The target is a terminase small subunit from Actinomycetes, or possibly one domain of it. Its binding site spans several helices, where nonpolar side chains lie among acidic and basic ones.

Target sequence: MALAWARAGKVLDERKGRPMTMPYADEDAPLIPMPELKLPALRQAVATVAPSRLPEFFEDLQKAFVRAGDEDSVVPIRMFYRQWGVVVEIERHPGTARRLHAAEQAVNSPDPAVREQAIRAAGEIVRAAHRKVAGGG

The binder is a nanobody with three binding loops, CDR1, CDR2 and CDR3, and it starts as: EVQLLESGGGEVQPGGSLRLSCAASGFIILLYEMHWYRQAPGKQREWVSTISDAGGTSYAESVKGRFTISRDNAKNTLYLQMSSLRAEDTAVYYCARSRFFSDNPDVWGQGTLVTVKP

A model of the two together, with the target as the first chain:
């Protein structure tokens, strides 16, 4: 059961025609504004930026509600919103999403330096997304 | 392919310290929840600690204040720093990965034995 990141890997080479000198930041205009971290806005955002992951989204939603009932706590639901908010924050920025998916592939490289760089790159992306979700509340 | 490998177990006196390591390969630990579990002989495996992809940590009450979970992103490695060890901490310790909100971890290490001798 790989993380949704691995399952949502898009073909990165569809952008081969882009200018060579273009900075990553310029390619990274968001596809949608950041949604409220609640249903139905979050579901609509996932459907827009990562539609292939909707089955995982609903599976996680079901598990969060079961856990909330078992624990008599809304904490699992809040964690569900935060986790999928991080997914949307990353996927709504095409350049960032491409870099994360490339890092996920590069972790399988036989070259240790390539693997180490991939791990660092993914870490920076994920940490930045978590800060945005927590700070942008 | 996807693997977790624990190390650092051994014998220690009560009150002693050990640091367990869990090297991950085939995936990036920052994309998952990572856990430590333990199993004493004849007992059910019990949850010890979790670190989320956001870096938030949580601990079982029995280890809170004595154990610290952490990770080194550059090495793709999870750690458990154990201090003030007690006889009841004797167990095989397992590193585990789960997808967010999964009922059970989907990847487990083989375990490393920690023995706290009186």
């Amino acid at each position: 059961m790989a993380l949704a990141w691995a399952r949502a890997g898009k073909v990165l080479d569809e952008r081969k025609g882009r200018p060579m000198t273009m900075p990553y930041a310029d390619e990274d205009a968001p596809l949608i504004p950041m949604p409220e971290l609640k249903l139905p806005a979050l579901r609509q955002a996932v459907a827009t930026v990562a539609p292939s992951r909707l089955p995982e989204f609903f599976e996680d939603l079901q598990k969060a509600f079961v856990r909330a009932g078992d624990e008599d706590s809304v904490v699992p639901i809040r964690m569900f919103y935060r986790q999928w908010g991080v997914v949307v924050e990353i996927e709504r920025h095409p350049g960032t999403a491409r870099r994360l998916h490339a890092a996920e592939q590069a972790v399988n490289s036989p070259d240790p330096a390539v693997r180490e760089q991939a791990i660092r790159a993914a870490g920076e992306i994920v940490r930045a997304a978590h800060r945005k979700v927590a700070g942008g509340g | 392919e996807v693997q977790l490998l624990e190390s650092g177990g051994g014998e220690v006196q009560p009150g002693g310290s050990l640091r367990l390591s869990c090297a991950a390969s085939g995936f990036i630990i920052l994309l998952y929840e990572m856990h430590w579990y333990r199993q004493a002989p004849g007992k059910q495996r019990e949850w010890v600690s979790t670190i989320s992809d956001a870096g938030g940590t949580s601990y079982a009450e029995s280890v809170k204040g004595r154990f610290t979970i952490s990770r080194d992103n550059a090495k793709n490695t999870l750690y458990l720093q154990m201090s003030s060890l007690r006889a009841e901490d004797t167990a095989v310790y397992y590193c585990a990965r789960s997808r967010f909100f999964s009922d059970n971890p989907d990847v487990w290490g083989q375990g490393t034995l920690v023995t706290v001798k009186p």

All structures and changes in binding here are computed predictions, unconfirmed by measurement. Numbering is sequential along each chain and follows no antibody scheme. Edited residues belong to the binder, and the residues they touch belong to the target. Each design is made from and compared with the running best, initially the starting sequence.

Q: Leu31 in CDR1 rests against the target's Glu104. Would phenylalanine in place of Leu31 help or hurt the interaction?

A: Hurt, by prediction, so leucine stays. The model cannot place this design reliably, so crowding by the larger ring is only a guess.

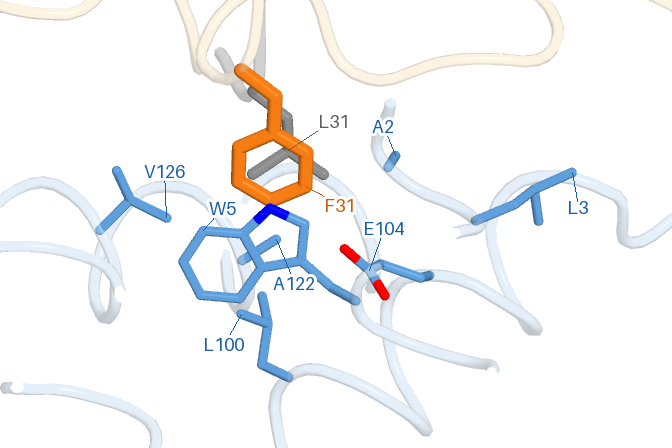
Phenylalanine (orange) in place of Leu31 (gray), with target residues including Leu100, Glu104 and Val126 in blue. These views use one predicted model apiece and draw its polar contacts as dashes; the discussion ignores those that don't recur across predictions.

Q: Leu30 in CDR1 touches the target's Gly123. Does isoleucine in place of Leu30 make the binder less effective?

A: No, it is predicted to be far more effective, and becomes the running best. Ile30 touches both Gly123 and Val126. Branching nearer the backbone may suit the shallow surface around a helical glycine, at least in this setting.

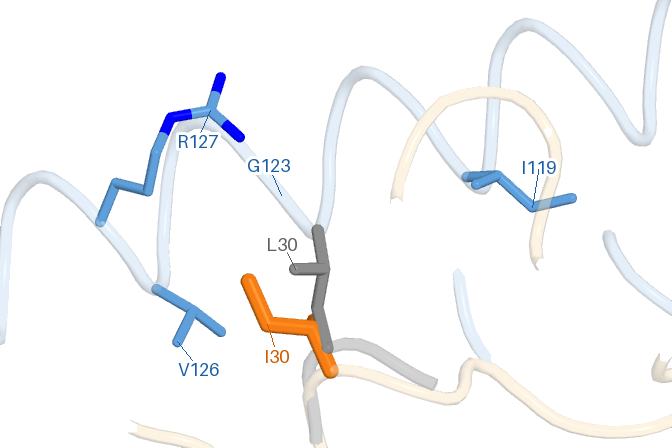
Isoleucine in place of Leu30, with the target's Gly123, Val126 and Arg127.

Q: Ile28 in CDR1 contacts the target's Ala103, Glu104, Val107 and Ala122, while Ile30 contacts Gly123 and Val126. Suppose we put valine in place of Ile28 and leucine in place of Ile30. Would that be an upgrade?

A: No, a large predicted downgrade. The shorter Val28 loses Ala103 and Glu104, while Leu30 keeps both partners. Reduced reach at position 28 may contribute, but the edits come together and CDR3 contacts shift too.

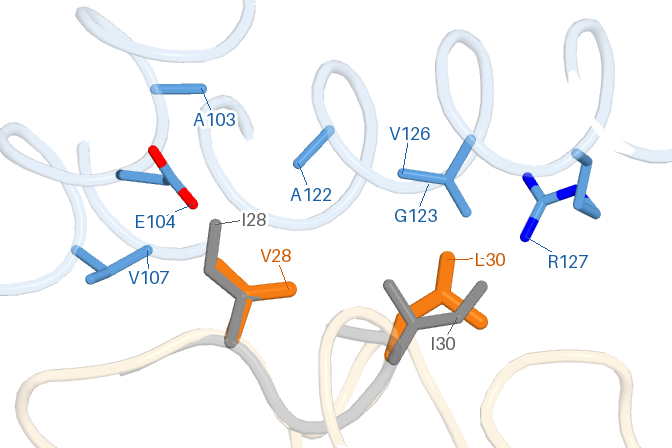
Valine in place of Ile28 and leucine in place of Ile30, with the target's Val107, Ala122 and Val126.

Q: Neither Glu33 in CDR1 nor Gly56 in CDR2 has a steady target contact. With tryptophan in place of Glu33 and aspartate in place of Gly56, is the binder better, worse or equivalent?

A: Better, as computed, and both edits carry forward. Trp33 lies against Met79, and Asp56 forms a salt bridge with Arg82. A broad ring suits methionine and an acid complements arginine, so either edit could supply the gain.

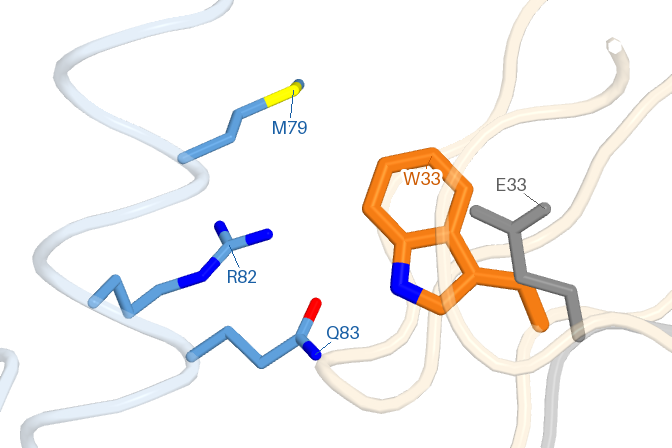
Tryptophan in place of Glu33, with the target's Met79, Arg82 and Gln83.

Q: Phe27 in CDR1 grazes the target's Val107, and Asp56 pairs with Arg82. With valine in place of Phe27 and tyrosine in place of Asp56, does the binder become less sticky?

A: Yes, far less sticky in the prediction. Val27 still only grazes Val107, while Tyr56 trades the salt bridge for contact with Val75 and Met79. Bulk may fit poorly at position 56, or Phe27 may support its own loop.

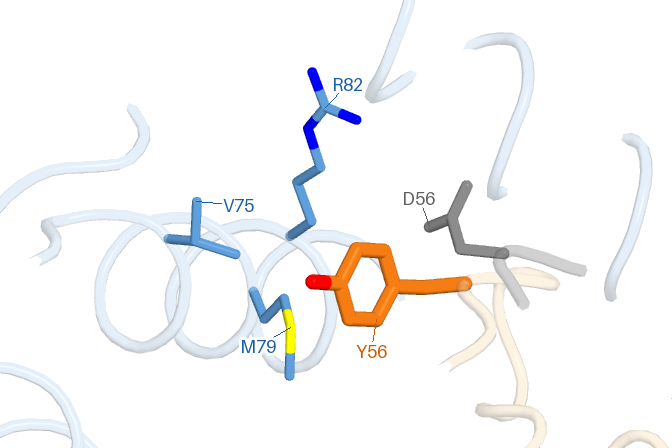
Tyrosine in place of Asp56, with the target's Val75, Met79 and Arg82.

Q: Trp33 touches the target's Met79, and Phe100 in CDR3 touches Asp60, Phe80 and Gln83. Would phenylalanine in place of Trp33 and glycine in place of Phe100 help or hurt?

A: Neither, really: predicted binding is similar, and the running best stays. Phe33 just brushes Arg82, and Gly100 brushes Gln83. Elsewhere, the binder's Leu31 gains Val126 and its Phe101 trades Ala64 for Val75, which hardly explains why the losses cost so little.

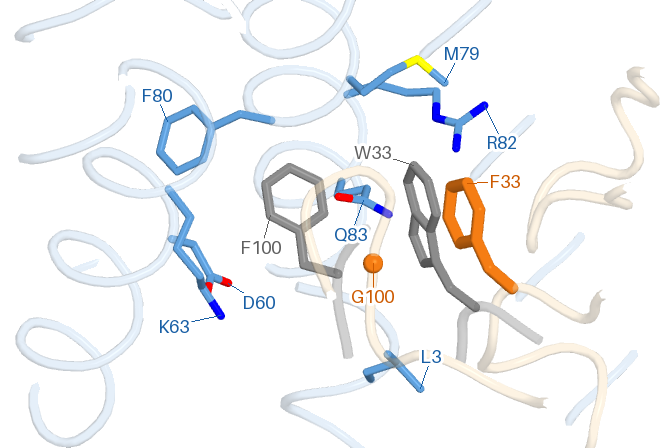
Phenylalanine in place of Trp33 and glycine in place of Phe100, with the target's Met79, Phe80 and Gln83.

Q: Phe100 still meets the target's Asp60, Phe80 and Gln83. Does leucine in place of Phe100, on its own, render the binder less effective?

A: Yes, less effective by prediction. Leu100 retains only Gln83. Lost contact is probably not the whole reason, since the glycine design gives up more and holds level.

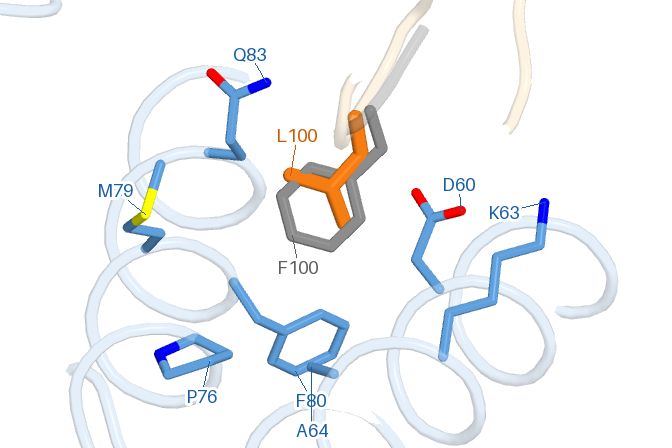
Leucine in place of Phe100, with the target's Asp60, Phe80 and Gln83.

Q: Ile28 now touches the target's Ala103, Val107 and Ala122, and Phe100 touches Asp60, Phe80 and Gln83. Would threonine in place of Ile28, with leucine in place of Phe100, be an upgrade?

A: No, a large computed downgrade, with no dependable bound structure. The drop exceeds that for Leu100 alone, suggesting that small, polar threonine suits the nonpolar patch poorly.

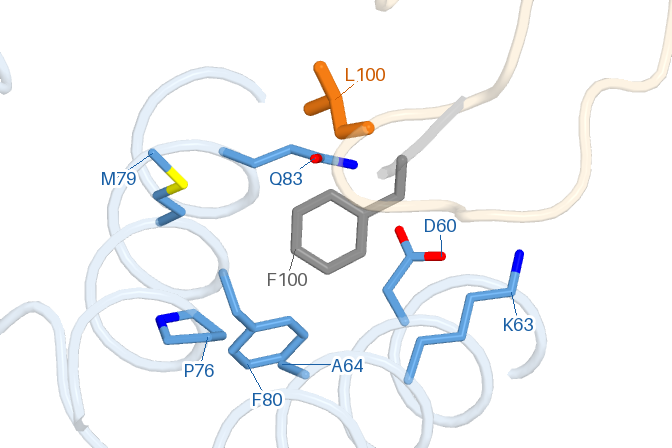
Leucine in place of Phe100, laid onto the earlier design's pose, with the target's Asp60, Phe80 and Gln83.

Q: Phe100 has the same partners, and its neighbour Phe101 touches the target's Lys63, Ala64, Arg67 and Pro76. Evaluate serine in place of Phe100 and tyrosine in place of Phe101: better, worse or equivalent?

A: A better binder by prediction, and both edits join the running best. Ser100 only skims Gln83. Tyr101 nestles among Arg67, Glu71, Val75, Pro76 and Met79, with a backbone hydrogen bond to Arg67 and another hydrogen bond to Glu71. Tyrosine's hydroxyl suits that acid, and a smaller neighbour may let the ring settle, though neither edit is tested alone.

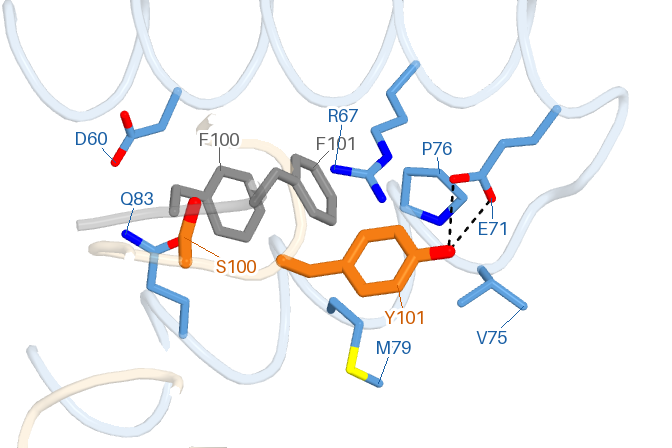
Serine in place of Phe100 and tyrosine in place of Phe101, with the target's Arg67, Glu71, Pro76 and Gln83.

Q: Asp53 in CDR2 now forms a salt bridge with the target's Arg82. Arg99 in CDR3 bridges to the target's Glu56 and Asp60, near the like-charged Lys63. With arginine in place of Asp53 and tyrosine in place of Arg99, is the binder less sticky?

A: Yes, it is expected to be far less sticky. The binder's Arg53 lies against Gln83 and His130, while Tyr99 hydrogen-bonds to the target's Arg53 and Glu56. Both positions lose their salt bridges, which the new contacts probably cannot replace.

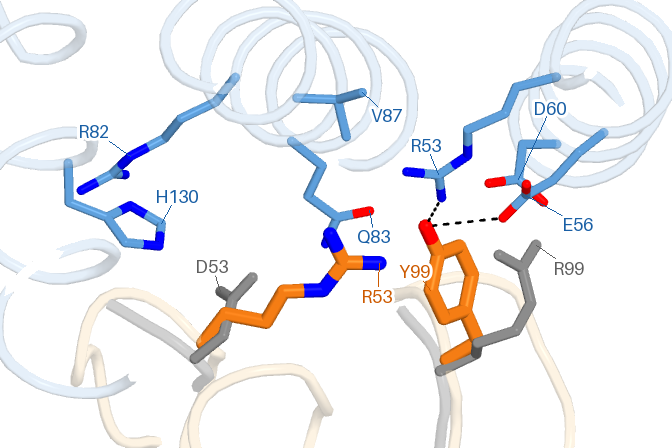
Arginine in place of Asp53 and tyrosine in place of Arg99, with the target's Glu56, Asp60, Arg82 and His130.

Q: Ile28 now sits against the target's Val107, Ile119 and Ala122, and Asp53 pairs with Arg82. Would phenylalanine in place of Ile28 and leucine in place of Asp53 help or hurt?

A: Hurt greatly, according to the model. Phe28 adds Ala103 and Ala118, but Leu53 loses the salt bridge and scarcely reaches His130. The missing charge, an oversized ring or both may be responsible.

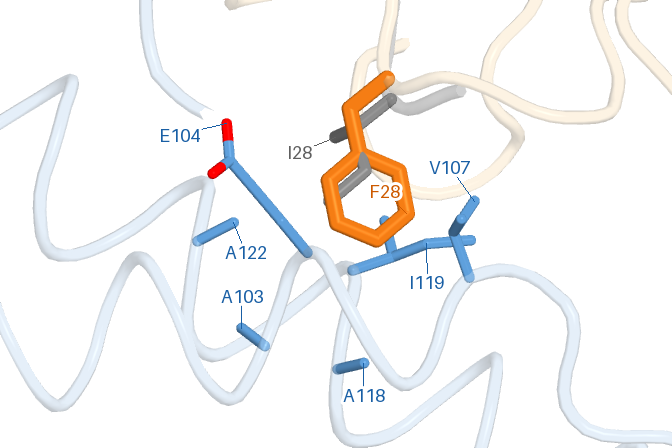
Phenylalanine in place of Ile28, with the target's Ala103, Val107, Ile119 and Ala122.

Q: Ala54 in CDR2 touches the target's His130. Does proline in place of Ala54 make the binder less effective?

A: Yes, predicted binding is weaker. Pro54 keeps His130 and adds Arg82, so the contacts do not explain the decline. Proline's rigid backbone may strain the loop.

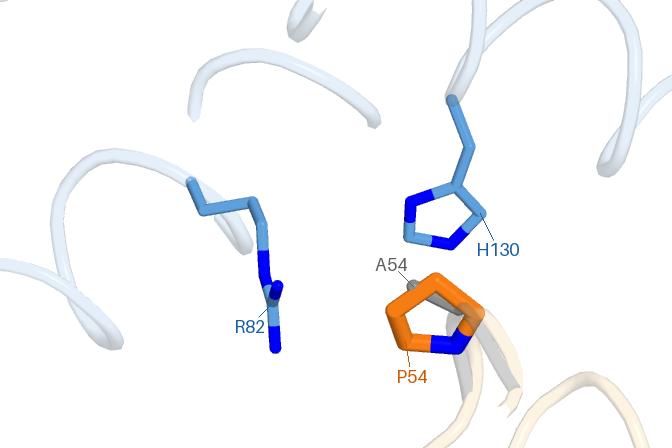
Proline in place of Ala54, with the target's Arg82 and His130.

Q: Ser102 in CDR3 rests on the target's Lys63. Suppose we put asparagine in place of Ser102. Is that an upgrade?

A: No, more of a wash in the prediction, so serine stays. Asn102 touches Ala64 and Pro76 and hydrogen-bonds to the latter's backbone. Meanwhile the binder's Tyr101 loses its hold on Glu71, so gain and loss may cancel.

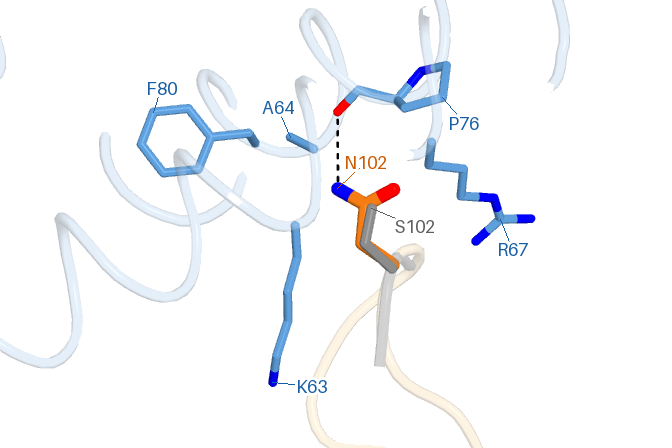
Asparagine in place of Ser102, with the target's Lys63, Ala64 and Pro76.

Q: Ile28 contacts the target's Val107, Ile119 and Ala122. Evaluate methionine in place of Ile28: better, worse or equivalent?

A: Equivalent, as computed, and isoleucine stays. Met28 keeps those partners and adds Glu104. A flexible nonpolar chain of similar size apparently covers this patch about as well.

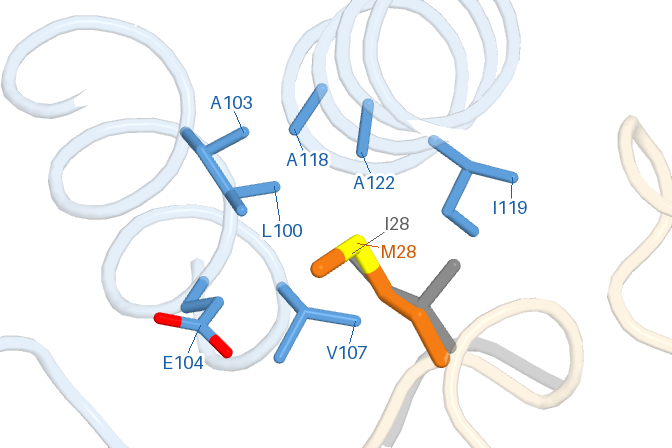
Methionine in place of Ile28, with the target's Glu104, Val107, Ile119 and Ala122.

Q: Trp33 lies on the target's Met79, and Asp53 pairs with Arg82. With phenylalanine in place of Trp33 and asparagine in place of Asp53, does the binder become less sticky?

A: Yes, less sticky by prediction. Phe33 touches Met79 and Gln83, while Asn53 makes a backbone hydrogen bond to His130 and has no salt bridge. The lost charge is a plausible cause, but the ring changes too, and the binder's Tyr101 lets go of Glu71.

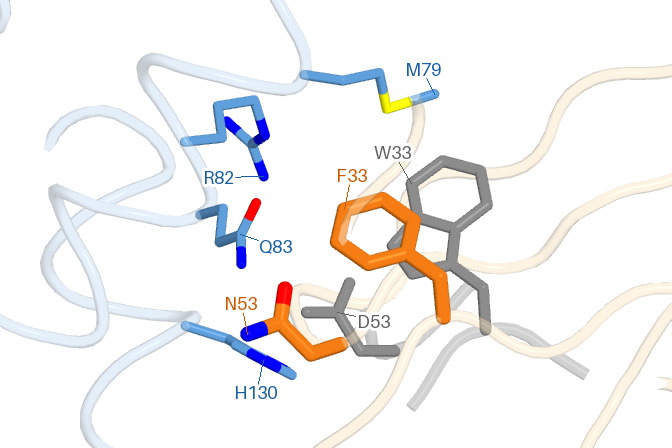
Phenylalanine in place of Trp33 and asparagine in place of Asp53, with the target's Met79, Arg82 and His130.

Q: Asp56 pairs with the target's Arg82, and Tyr101 contacts Arg67, Glu71, Val75, Pro76 and Met79. Would leucine in place of both Asp56 and Tyr101 help or hurt?

A: Hurt, by a large predicted margin. Leu101 keeps only Pro76 and the backbone bond to Arg67. Leu56 merely brushes Arg82, and the binder's Asp53 loses its salt bridge too. Weakening both regions together probably accounts for the drop.

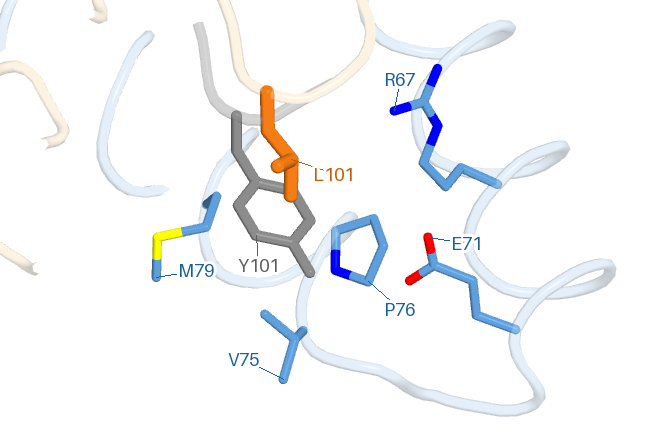
Leucine in place of Tyr101, with the target's Arg67, Glu71, Pro76 and Met79.

Q: Ile30 touches the target's Gly123, Val126 and Arg127, and Asp56 pairs with Arg82. Do leucine in place of Ile30 and serine in place of Asp56 render the binder less effective?

A: No, it is predicted to be about equally effective, and the running best stays. Leu30 touches only Gly123, and Ser56 has no lasting contact. These losses leave the result unexplained, and suggest that isoleucine's earlier advantage depends on the rest of the interface.

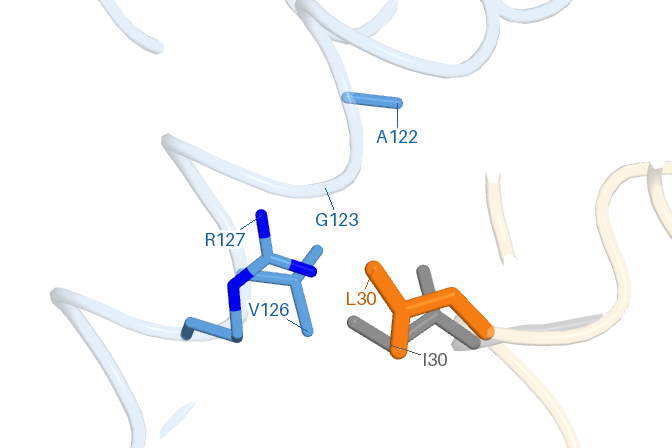
Leucine in place of Ile30, with the target's Gly123, Val126 and Arg127.

The best design overall carries Ile30, Trp33, Asp56, Ser100 and Tyr101. It is predicted to bind far better than the start, with a confidently modelled interface.

Its sequence: EVQLLESGGGEVQPGGSLRLSCAASGFIIILYWMHWYRQAPGKQREWVSTISDAGDTSYAESVKGRFTISRDNAKNTLYLQMSSLRAEDTAVYYCARSRSYSDNPDVWGQGTLVTVKP

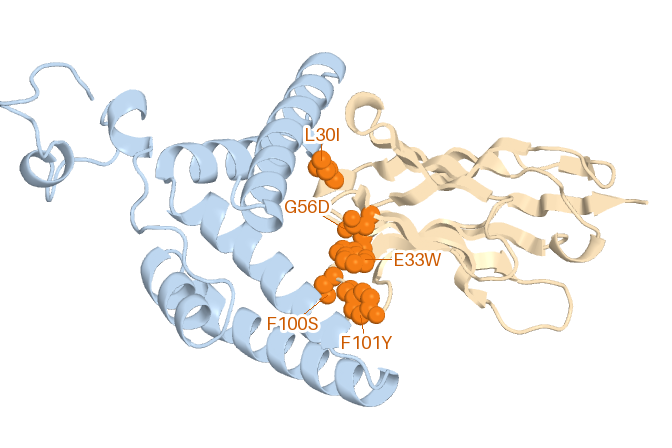
The whole final complex, with the target pale blue, the binder pale orange and side chains that differ from the start as orange spheres.

Against this target, the predictions favor medium-sized nonpolar side chains in CDR1. Isoleucine or methionine at binder position 28 covers the target's Val107, Ile119 and Ala122, and leucine at 31 meets Glu104 and Val126. Isoleucine is the safer choice at 30, though leucine holds level in one setting. The favored aromatics are Trp33, against the target's Met79, and Tyr101, reaching from Arg67 and Glu71 to Met79, with a small serine beside it at 100.

They also favor complementary charges: the binder's Asp53 and Asp56 facing the target's Arg82, and its Arg99 facing the target's Glu56 and Asp60. Every design that replaces Asp53 fares worse, though always with a second edit, while Asp56 appears more dispensable.

On their own, phenylalanine at binder position 31, proline at 54 and leucine at 100 are disfavored. Paired edits also caution, less firmly, against valine, threonine or phenylalanine at 28, bulky uncharged residues at 56, and giving up Phe27, Arg99 or the ring at 101.